Design review of a minibinder against a Chitinophagaceae histidine phosphatase

The target is a histidine phosphatase superfamily (branch 1) protein from Chitinophagaceae.

Target sequence: MVRTVLALAVLFASCKTTSFYVVRHAEKEAAPANDMMTTDVPLSAAGQERAVALRDQLKDKGIGTIYSTPTNRTTGTVRPLSAATGVAIQLYNPQDPIFIKNLVRHKGAPVLVVGHSNTVDDMVNTLTGKSLLQDLPDNQYGDLFLVKVRGKKTELVKERYGR

Starting binder sequence: GRYEEALEAIARIVEEEEAEDGSSREARVRIMNKVFAKVPFTEDVREEILKEGRASDDPRRRRAVRIYQEAENYFYSGLD

Predicted starting complex, target first:
């Protein structure tokens, strides 16, 4: 009985689906004129509303980890969810191969990753092992990419959130 | 202050990369990558480290965080 239960528990653990939510940052303020300093502008009012919509979309999904690049537009997009759930915002470097490797191997609670129009496609393609997405258009906000991973099987579900 | 080791690491990385390659695009990216690998960043910790560096009485510390922040901003200005 005990040995059979332990074997079944191992089998159930290997069948679990891991969910990755991947988003581009929300709308940002316009950069200052003649922006020689390459200013890290905050979210616009529309972007702030979208960050709140992201919170409402994901607050009940059991997000256990939030990853963001270190810009105001990305951290701002996930800050309402972080505040509502108590899940801290972990910072990542999109060029770090160790981060990407660890993310691919993650098992457990769902993960939210916020990035940029020209990094989120690579993230989704790496998580699925497939060439599914290309760079997002500059004005495209509100895509929510849900990648489900179970063993070697992957699935991409494209959703919309906010306006 | 509280983040002396982190600020020293940032200063050393900035100085090392500037000595190798000045202010090239490649040097800025290497500065960002090396700091990110060495300094333990969550959002809150990063903000505290940069704030302490900007407020430091030590001009070497102030310069280091300014250059690091500029390197980050340069890198992410190419991402949308």
């Amino acid at each position: 009985m005990v040995r059979t239960v332990l074997a079944l528990a191992v089998l159930f653990a290997s069948c679990k689906t891991t969910s990755f939510y991947v988003v581009r940052h929300a709308e940002k303020e316009a950069a200052p004129a003649n922006d020689m300093m390459t200013t890290d502008v905050p979210l616009s009012a529309a972007g702030q509303e979208r960050a709140v919509a992201l919170r409402d979309q994901l607050k009940d999904k059991g997000i256990g980890t939030i990853y963001s690049t270190p810009t105001n537009r990305t951290t701002g997009t996930v800050r309402p969810l972080s505040a509502a759930t108590g899940v801290a915002i972990q910072l990542y470097n999109p060029q770090d191969p160790i981060f990407i490797k660890n993310l691919v191997r993650h098992k457990g609670a769902p993960v939210l990753v916020v990035g940029h129009s020209n990094t989120v496609d690579d993230m989704v393609n790496t998580l699925t092992g497939k060439s599914l997405l290309q760079d997002l258009p500059d004005n495209q906000y509100g895509d929510l990419f849900l990648v489900k991973v179970r063993g070697k099987k992957t699935e991409l579900v494209k959703e919309r959130y906010g306006r | 202050g509280r983040y002396e080791e982190a600020l020293e690491a940032i200063a050393r990385i900035v100085e090392e990369e500037e000595a190798e390659d000045g202010s090239s695009r490649e040097a800025r990216v290497r500065i960002m990558n090396k700091v990110f690998a060495k300094v333990p960043f969550t959002e809150d910790v990063r903000e505290e480290i940069l704030k302490e560096g900007r407020a430091s009485d030590d001009p070497r510390r102030r310069r280091a965080v300014r250059i690091y922040q500029e390197a980050e901003n340069y890198f992410y200005s190419g991402l949308d």

The structures and binding effects described here, however plausible, are computed predictions and have not been measured.

In the first trial, introducing valine in place of Phe75 and serine in place of Gly78, both in the binder's fourth helix, is predicted to lower binding sharply. Phe75 lies against the target's Pro94 and Gln95, while the shorter valine reaches only Gln95. Serine keeps glycine's backbone hydrogen bond to target Asn118. Lost cover over Pro94 may matter, but the swaps are not tested separately. The starting design remains the current lead.

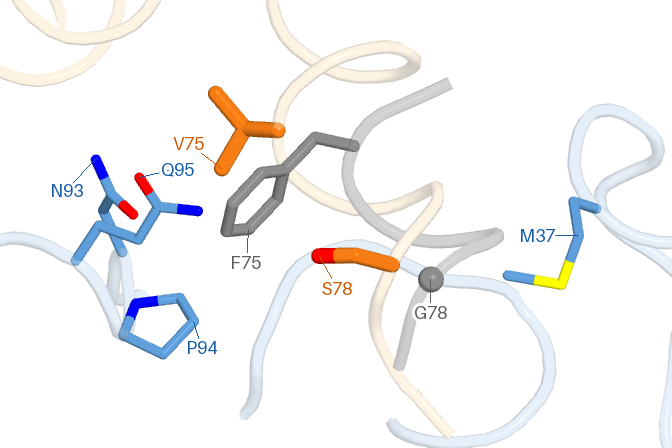
Valine in place of Phe75 and serine in place of Gly78 near target Met37 and Asn93 to Gln95, with old side chains gray, new ones orange and target residues blue. Throughout, dashed lines are the polar contacts of just the one model drawn; the discussion ignores those that don't recur across predictions.

Isoleucine in place of Tyr76, with methionine in place of the binder's last residue, Asp80, destabilizes the modelled complex. Isoleucine still meets target Pro70 and Thr71 but gives up Thr69, Pro94 and the backbone hydrogen bond to Arg73, suggesting that a short, branched side chain fills this site poorly. Methionine loses backbone bonds to target Arg24 and Ser117. Neither swap is kept.

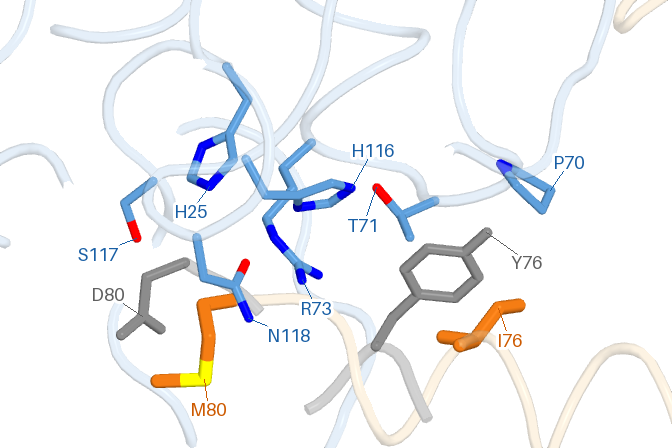
Isoleucine in place of Tyr76 and methionine in place of Asp80, with target His25, Pro70, Arg73 and Asn118.

With phenylalanine in place of both Met32 and Tyr76, the complex is predicted to form more readily. Met32, in the second helix, only grazes the target, whereas the ring settles against its Pro70 and Asn93. Phe76 keeps all of tyrosine's contacts, so the hydroxyl looks dispensable. Added nonpolar contact with proline is a plausible source of the gain, though the swaps come as a pair. This design becomes the current lead.

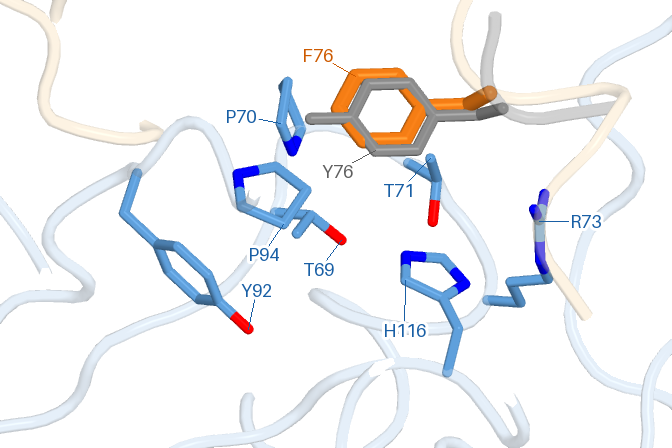
Phenylalanine in place of Tyr76, with target Thr69, Pro70, Thr71 and Pro94.

Introducing glutamine in place of Phe36, methionine in place of Glu72 and histidine in place of Leu79 is expected to weaken binding greatly. Phe36 spans the target's Pro70, Leu91, Tyr92 and Asn93, a patch that polar glutamine hardly reaches. Met72 still touches Pro70, but His79 loses target Thr119, and the neighboring binder backbone lets go of Asn118. Any of these swaps could contribute, and all are dropped.

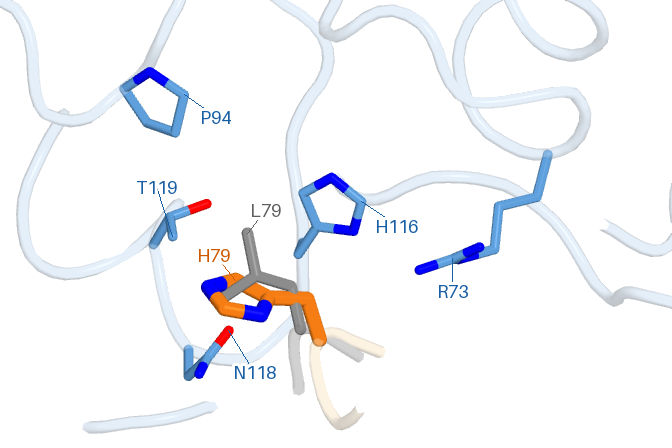
Histidine in place of Leu79, with target Arg73, His116, Asn118 and Thr119.

Glutamine in place of Glu43, phenylalanine in place of Leu79 and glutamate in place of Asp80 together stabilize the predicted complex. Phe79, in the binder's tail, keeps leucine's contacts and extends to target Pro94 and Gln95, as Phe75 withdraws from Pro94. In the third helix, Gln43 adds contact with target Leu91, and the salt bridge to target Arg79 passes from Glu43 to binder Glu47. Glu80 bonds much as aspartate does. Broader packing may explain the gain, and all three swaps enter the current lead.

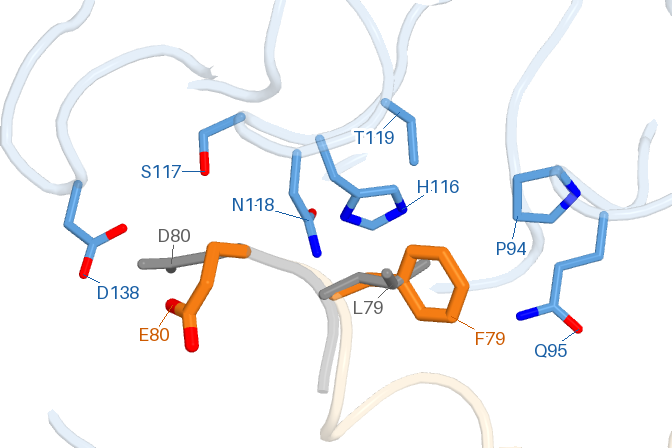
Phenylalanine in place of Leu79 and glutamate in place of Asp80, with target Pro94, Gln95, His116, Asn118 and Asp138.

With leucine in place of both Phe32 and Asn73, the modelled complex forms less readily. Leu32 loses the ring's contact with target Pro70. Leu73 gains contact with target Thr38 and Asp40, but these polar residues are probably poor partners for a purely nonpolar side chain. The current lead stands.

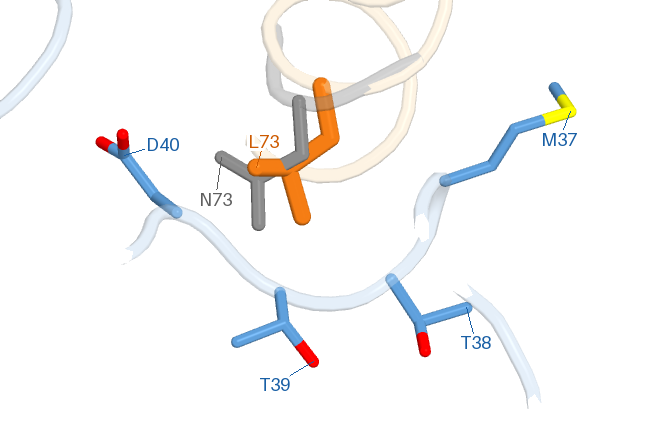
Leucine in place of Asn73, with target Met37, Thr38, Thr39 and Asp40.

Introducing leucine in place of Phe41 and alanine in place of Glu80 should leave binding about intact. Leu41, in a binder loop, no longer packs against target Leu91 but keeps the backbone hydrogen bond to it. Alanine retains backbone bonds to target Arg24, His25 and Asn118, adds one to Ser117, and removes a negative side chain near Asp138. Both positions seem to work mainly through their backbones. The swaps are not adopted.

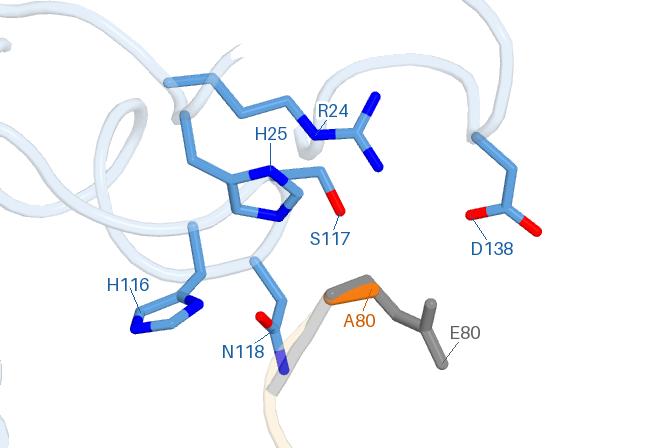
Alanine in place of Glu80, with target Arg24, His25, Ser117, Asn118 and Asp138.

Tyrosine in place of both Gly78 and Glu80 leaves predicted stability essentially unchanged. Tyr78 makes the same backbone bond as glycine. Tyr80 trades bonds to target Arg24 and His25 for bonds to Ser117 and packing against Asn118. The extra bulk fits without evident benefit and is not carried forward.

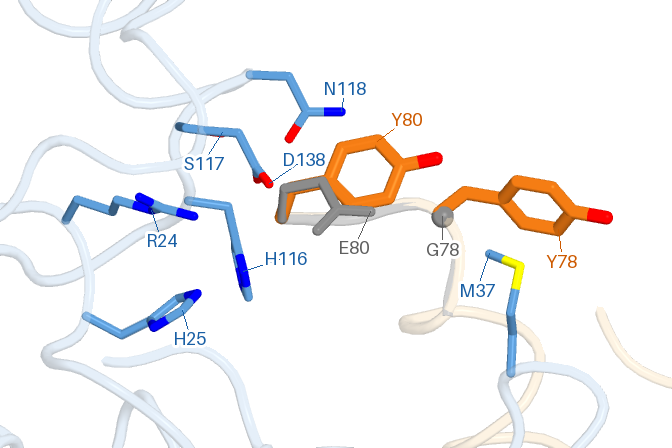
Tyrosine in place of Gly78 and Glu80, with target Arg24, His25, Ser117 and Asn118.

With glycine in place of Arg46 and leucine in place of Glu70, the complex is expected to form less readily. Arg46 rests on the target's Pro70 and Leu91, and glycine has no side chain to do so. It may also loosen the third helix. Leu70 touches target Met37 just as glutamate does, making position 46 the likelier cause. Both swaps are discarded.

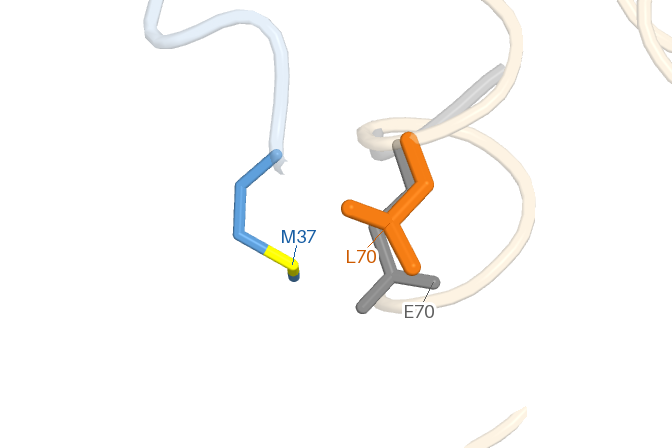
Leucine in place of Glu70, beside target Met37.

Introducing valine in place of Gly78 and tyrosine in place of Phe79 has little effect on computed binding. Valine preserves the backbone bond to target Asn118. Tyrosine keeps the packing against target Pro94, His116 and Thr119 and exchanges packing on Gln95 for a hydrogen bond, apparently an even trade. The current lead is retained.

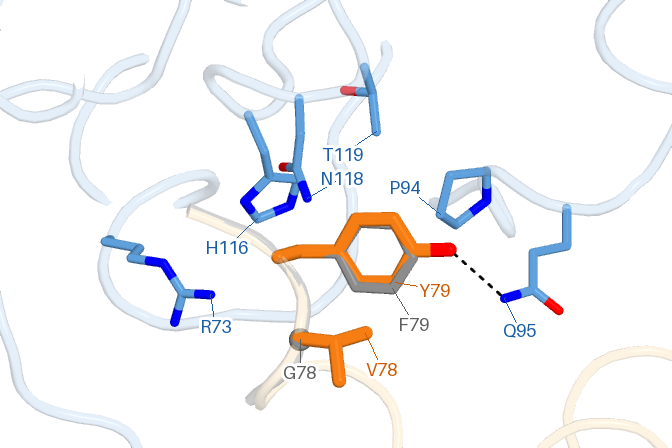
Valine in place of Gly78 and tyrosine in place of Phe79, with target Pro94, Gln95, His116 and Asn118.

Lysine in place of Glu20, again with tyrosine in place of Phe79, leaves the modelled complex about as stable. Position 20, in the first helix, makes no lasting target contact with either charge. Tyr79 repeats its bond to target Gln95, strengthening the inference that either ring serves here. Neither swap is taken up.

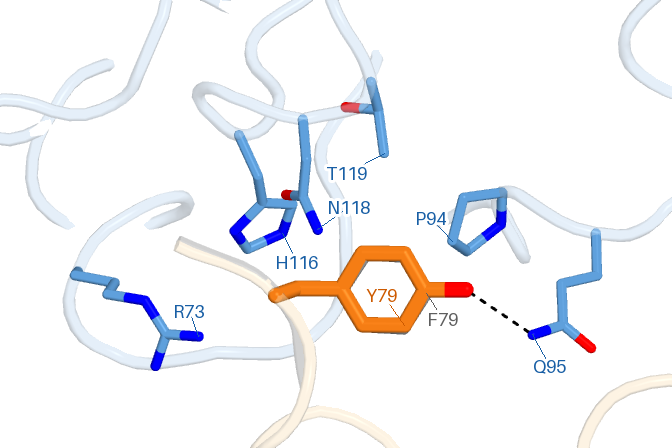
Tyrosine in place of Phe79, with target Pro94, Gln95, His116 and Thr119.

With tyrosine in place of Phe75 and aspartate in place of Ser77, the complex is predicted to form about as readily. Tyr75 stays on target Gln95 and adds packing and a hydrogen bond with Asn93, while Asp77 meets target Thr38 as serine does. The new bond may only replace one made with water. The current lead stays.

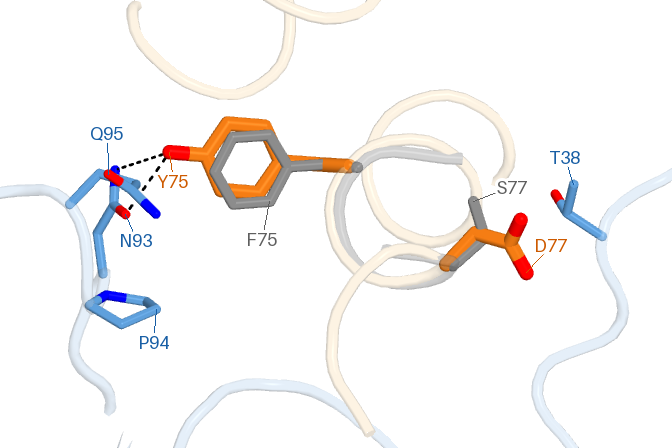
Tyrosine in place of Phe75 and aspartate in place of Ser77, with target Thr38, Asn93 and Gln95.

Introducing isoleucine in place of Gln43, aspartate in place of Glu47 and asparagine in place of Glu80 is expected to leave binding much the same. Ile43 reproduces glutamine's packing on target Thr75, Ile89 and Leu91 and its backbone bond to Ile89. The shorter Asp47 loses the salt bridge to target Arg79, which thus seems optional. Asn80 exchanges target His25 for Ser117 as a backbone partner. None is kept.

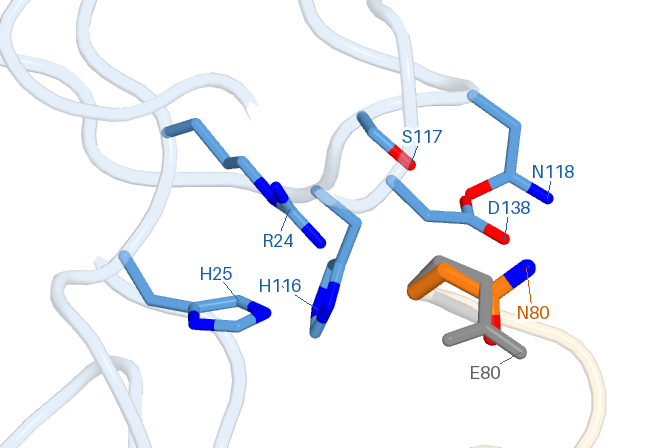
Asparagine in place of Glu80, with target Arg24, His25, Ser117 and Asn118.

Leucine in place of Phe36, with valine in place of Phe75, leaves computed stability largely unchanged. Leu36 holds target Tyr92 and Asn93 but loses Pro70 and Leu91, and Val75 only brushes Gln95. The contrast with valine's first trial could reflect Phe79 now covering target Pro94, although the partner swap differs too. The current lead keeps both rings.

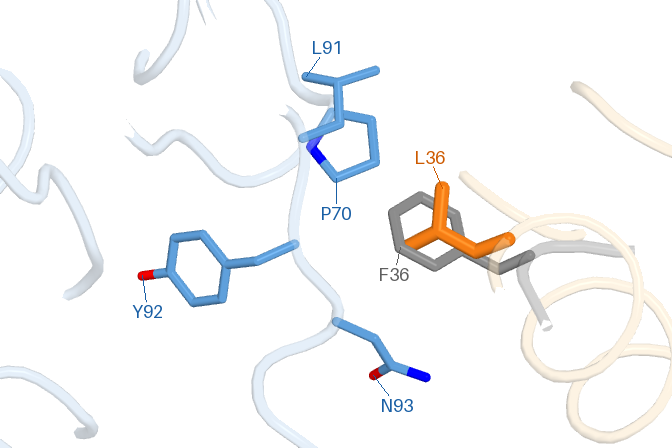
Leucine in place of Phe36, with target Pro70, Leu91, Tyr92 and Asn93.

With leucine in place of Phe41 and histidine in place of Tyr74, the modelled complex forms about as readily. Leu41 again keeps its backbone bond to target Leu91, and either ring at 74 only skims target Thr38. Neither original side chain appears critical, but the swaps offer no gain and are set aside.

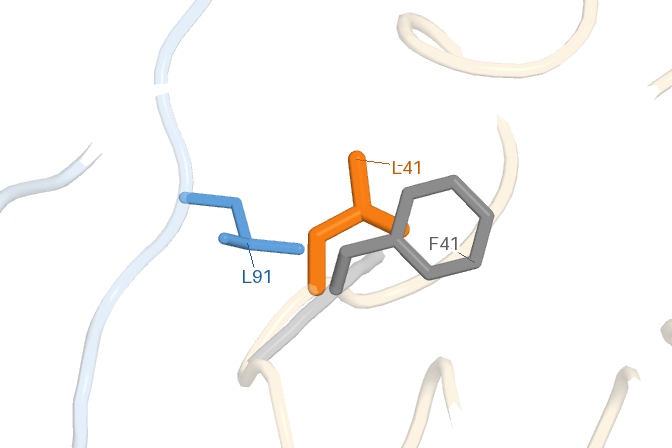
Leucine in place of Phe41, beside target Leu91.

Introducing isoleucine in place of Arg46, tyrosine in place of Asn73 and tryptophan in place of Glu80 is predicted to lower binding steeply. Ile46 keeps target Leu91 but loses Pro70. Trp80 retains the backbone bonds. Tyr73 gains packing and hydrogen bonds along the target loop from Met36 to Asp40, while binder Glu70 and Ser77 lose contact with that loop and Glu72 sits unfavorably near Asp40. The new contacts may come at the expense of overall fit. The current lead is unchanged.

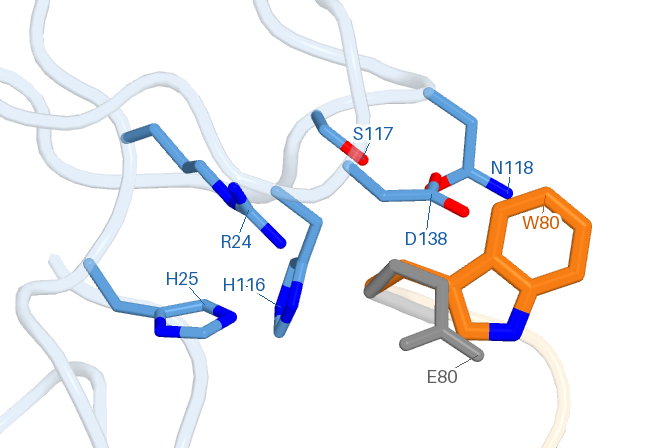
Tryptophan in place of Glu80, with target Arg24, His25, Ser117 and Asn118.

Leucine in place of both Phe32 and Glu72 strongly destabilizes the predicted complex. Leu32 again fails to reach target Pro70, while Leu72 touches it as glutamate does. Both trials that make position 72 nonpolar fare very poorly, but its contacts do not show why, and each also removes a ring from Pro70. The swaps are dropped.

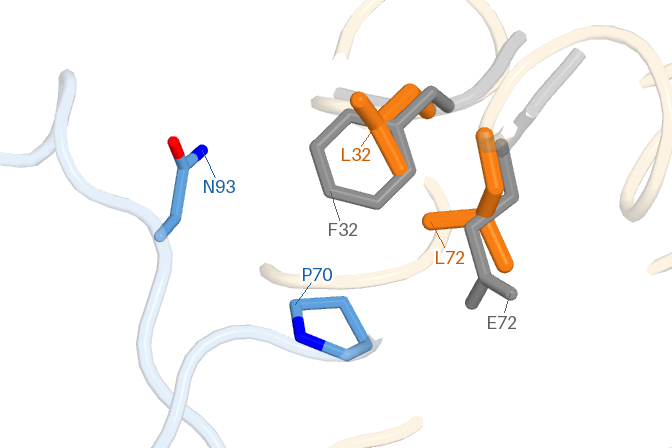
Leucine in place of Phe32 and Glu72, with target Pro70 and Asn93.

With isoleucine in place of Glu47, methionine in place of Phe76 and glutamine in place of Glu80, the complex is expected to form about as readily. Met76 keeps all of the ring's contacts and adds target His116, suggesting that reach matters more here than aromaticity. Ile47 gives up the salt bridge to target Arg79, and Gln80 keeps the backbone bonds without the side-chain charge. These swaps are not adopted.

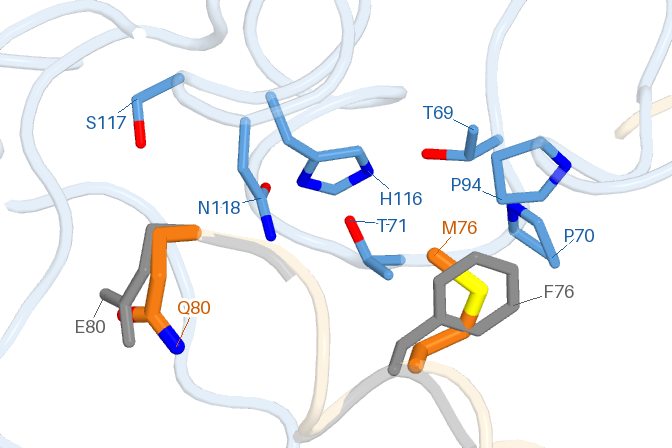
Methionine in place of Phe76 and glutamine in place of Glu80, with target Thr69, Pro70, Pro94, His116 and Asn118.

The best design overall comes from the fifth trial and carries Phe32, Gln43, Phe76, Phe79 and Glu80. Its modelled interface is confident, and it is predicted to bind far better than the starting design.

Final binder sequence: GRYEEALEAIARIVEEEEAEDGSSREARVRIFNKVFAKVPFTQDVREEILKEGRASDDPRRRRAVRIYQEAENYFFSGFE

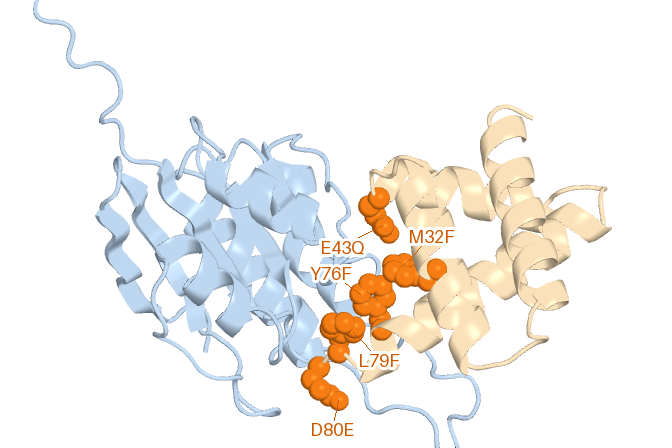
The final complex, with the target pale blue, the binder pale orange and side chains that differ from the start as orange spheres.

The predictions favor a binder that covers the target's Pro70, Leu91 and Pro94, though combined swaps make each position's role an inference. On the binder, that means phenylalanine at 32, phenylalanine or leucine at 36, arginine at 46, a far-reaching side chain such as phenylalanine or methionine at 76, and phenylalanine or tyrosine at 79. Glutamine or isoleucine suits 43. Backbone hydrogen bonds anchor 41 and 43 to target Leu91 and Ile89, and the binder's last residues to Arg24, Arg73 and Asn118. Positions 41, 78 and 80 accept varied side chains, and the salt bridge from 47 appears dispensable.

The predictions disfavor designs with smaller side chains at 32 or 46, glutamine at 36, isoleucine at 76, histidine at 79, a nonpolar replacement for Glu72 or a bulky one for Asn73. Trimming Phe75 looks risky unless another residue covers target Pro94.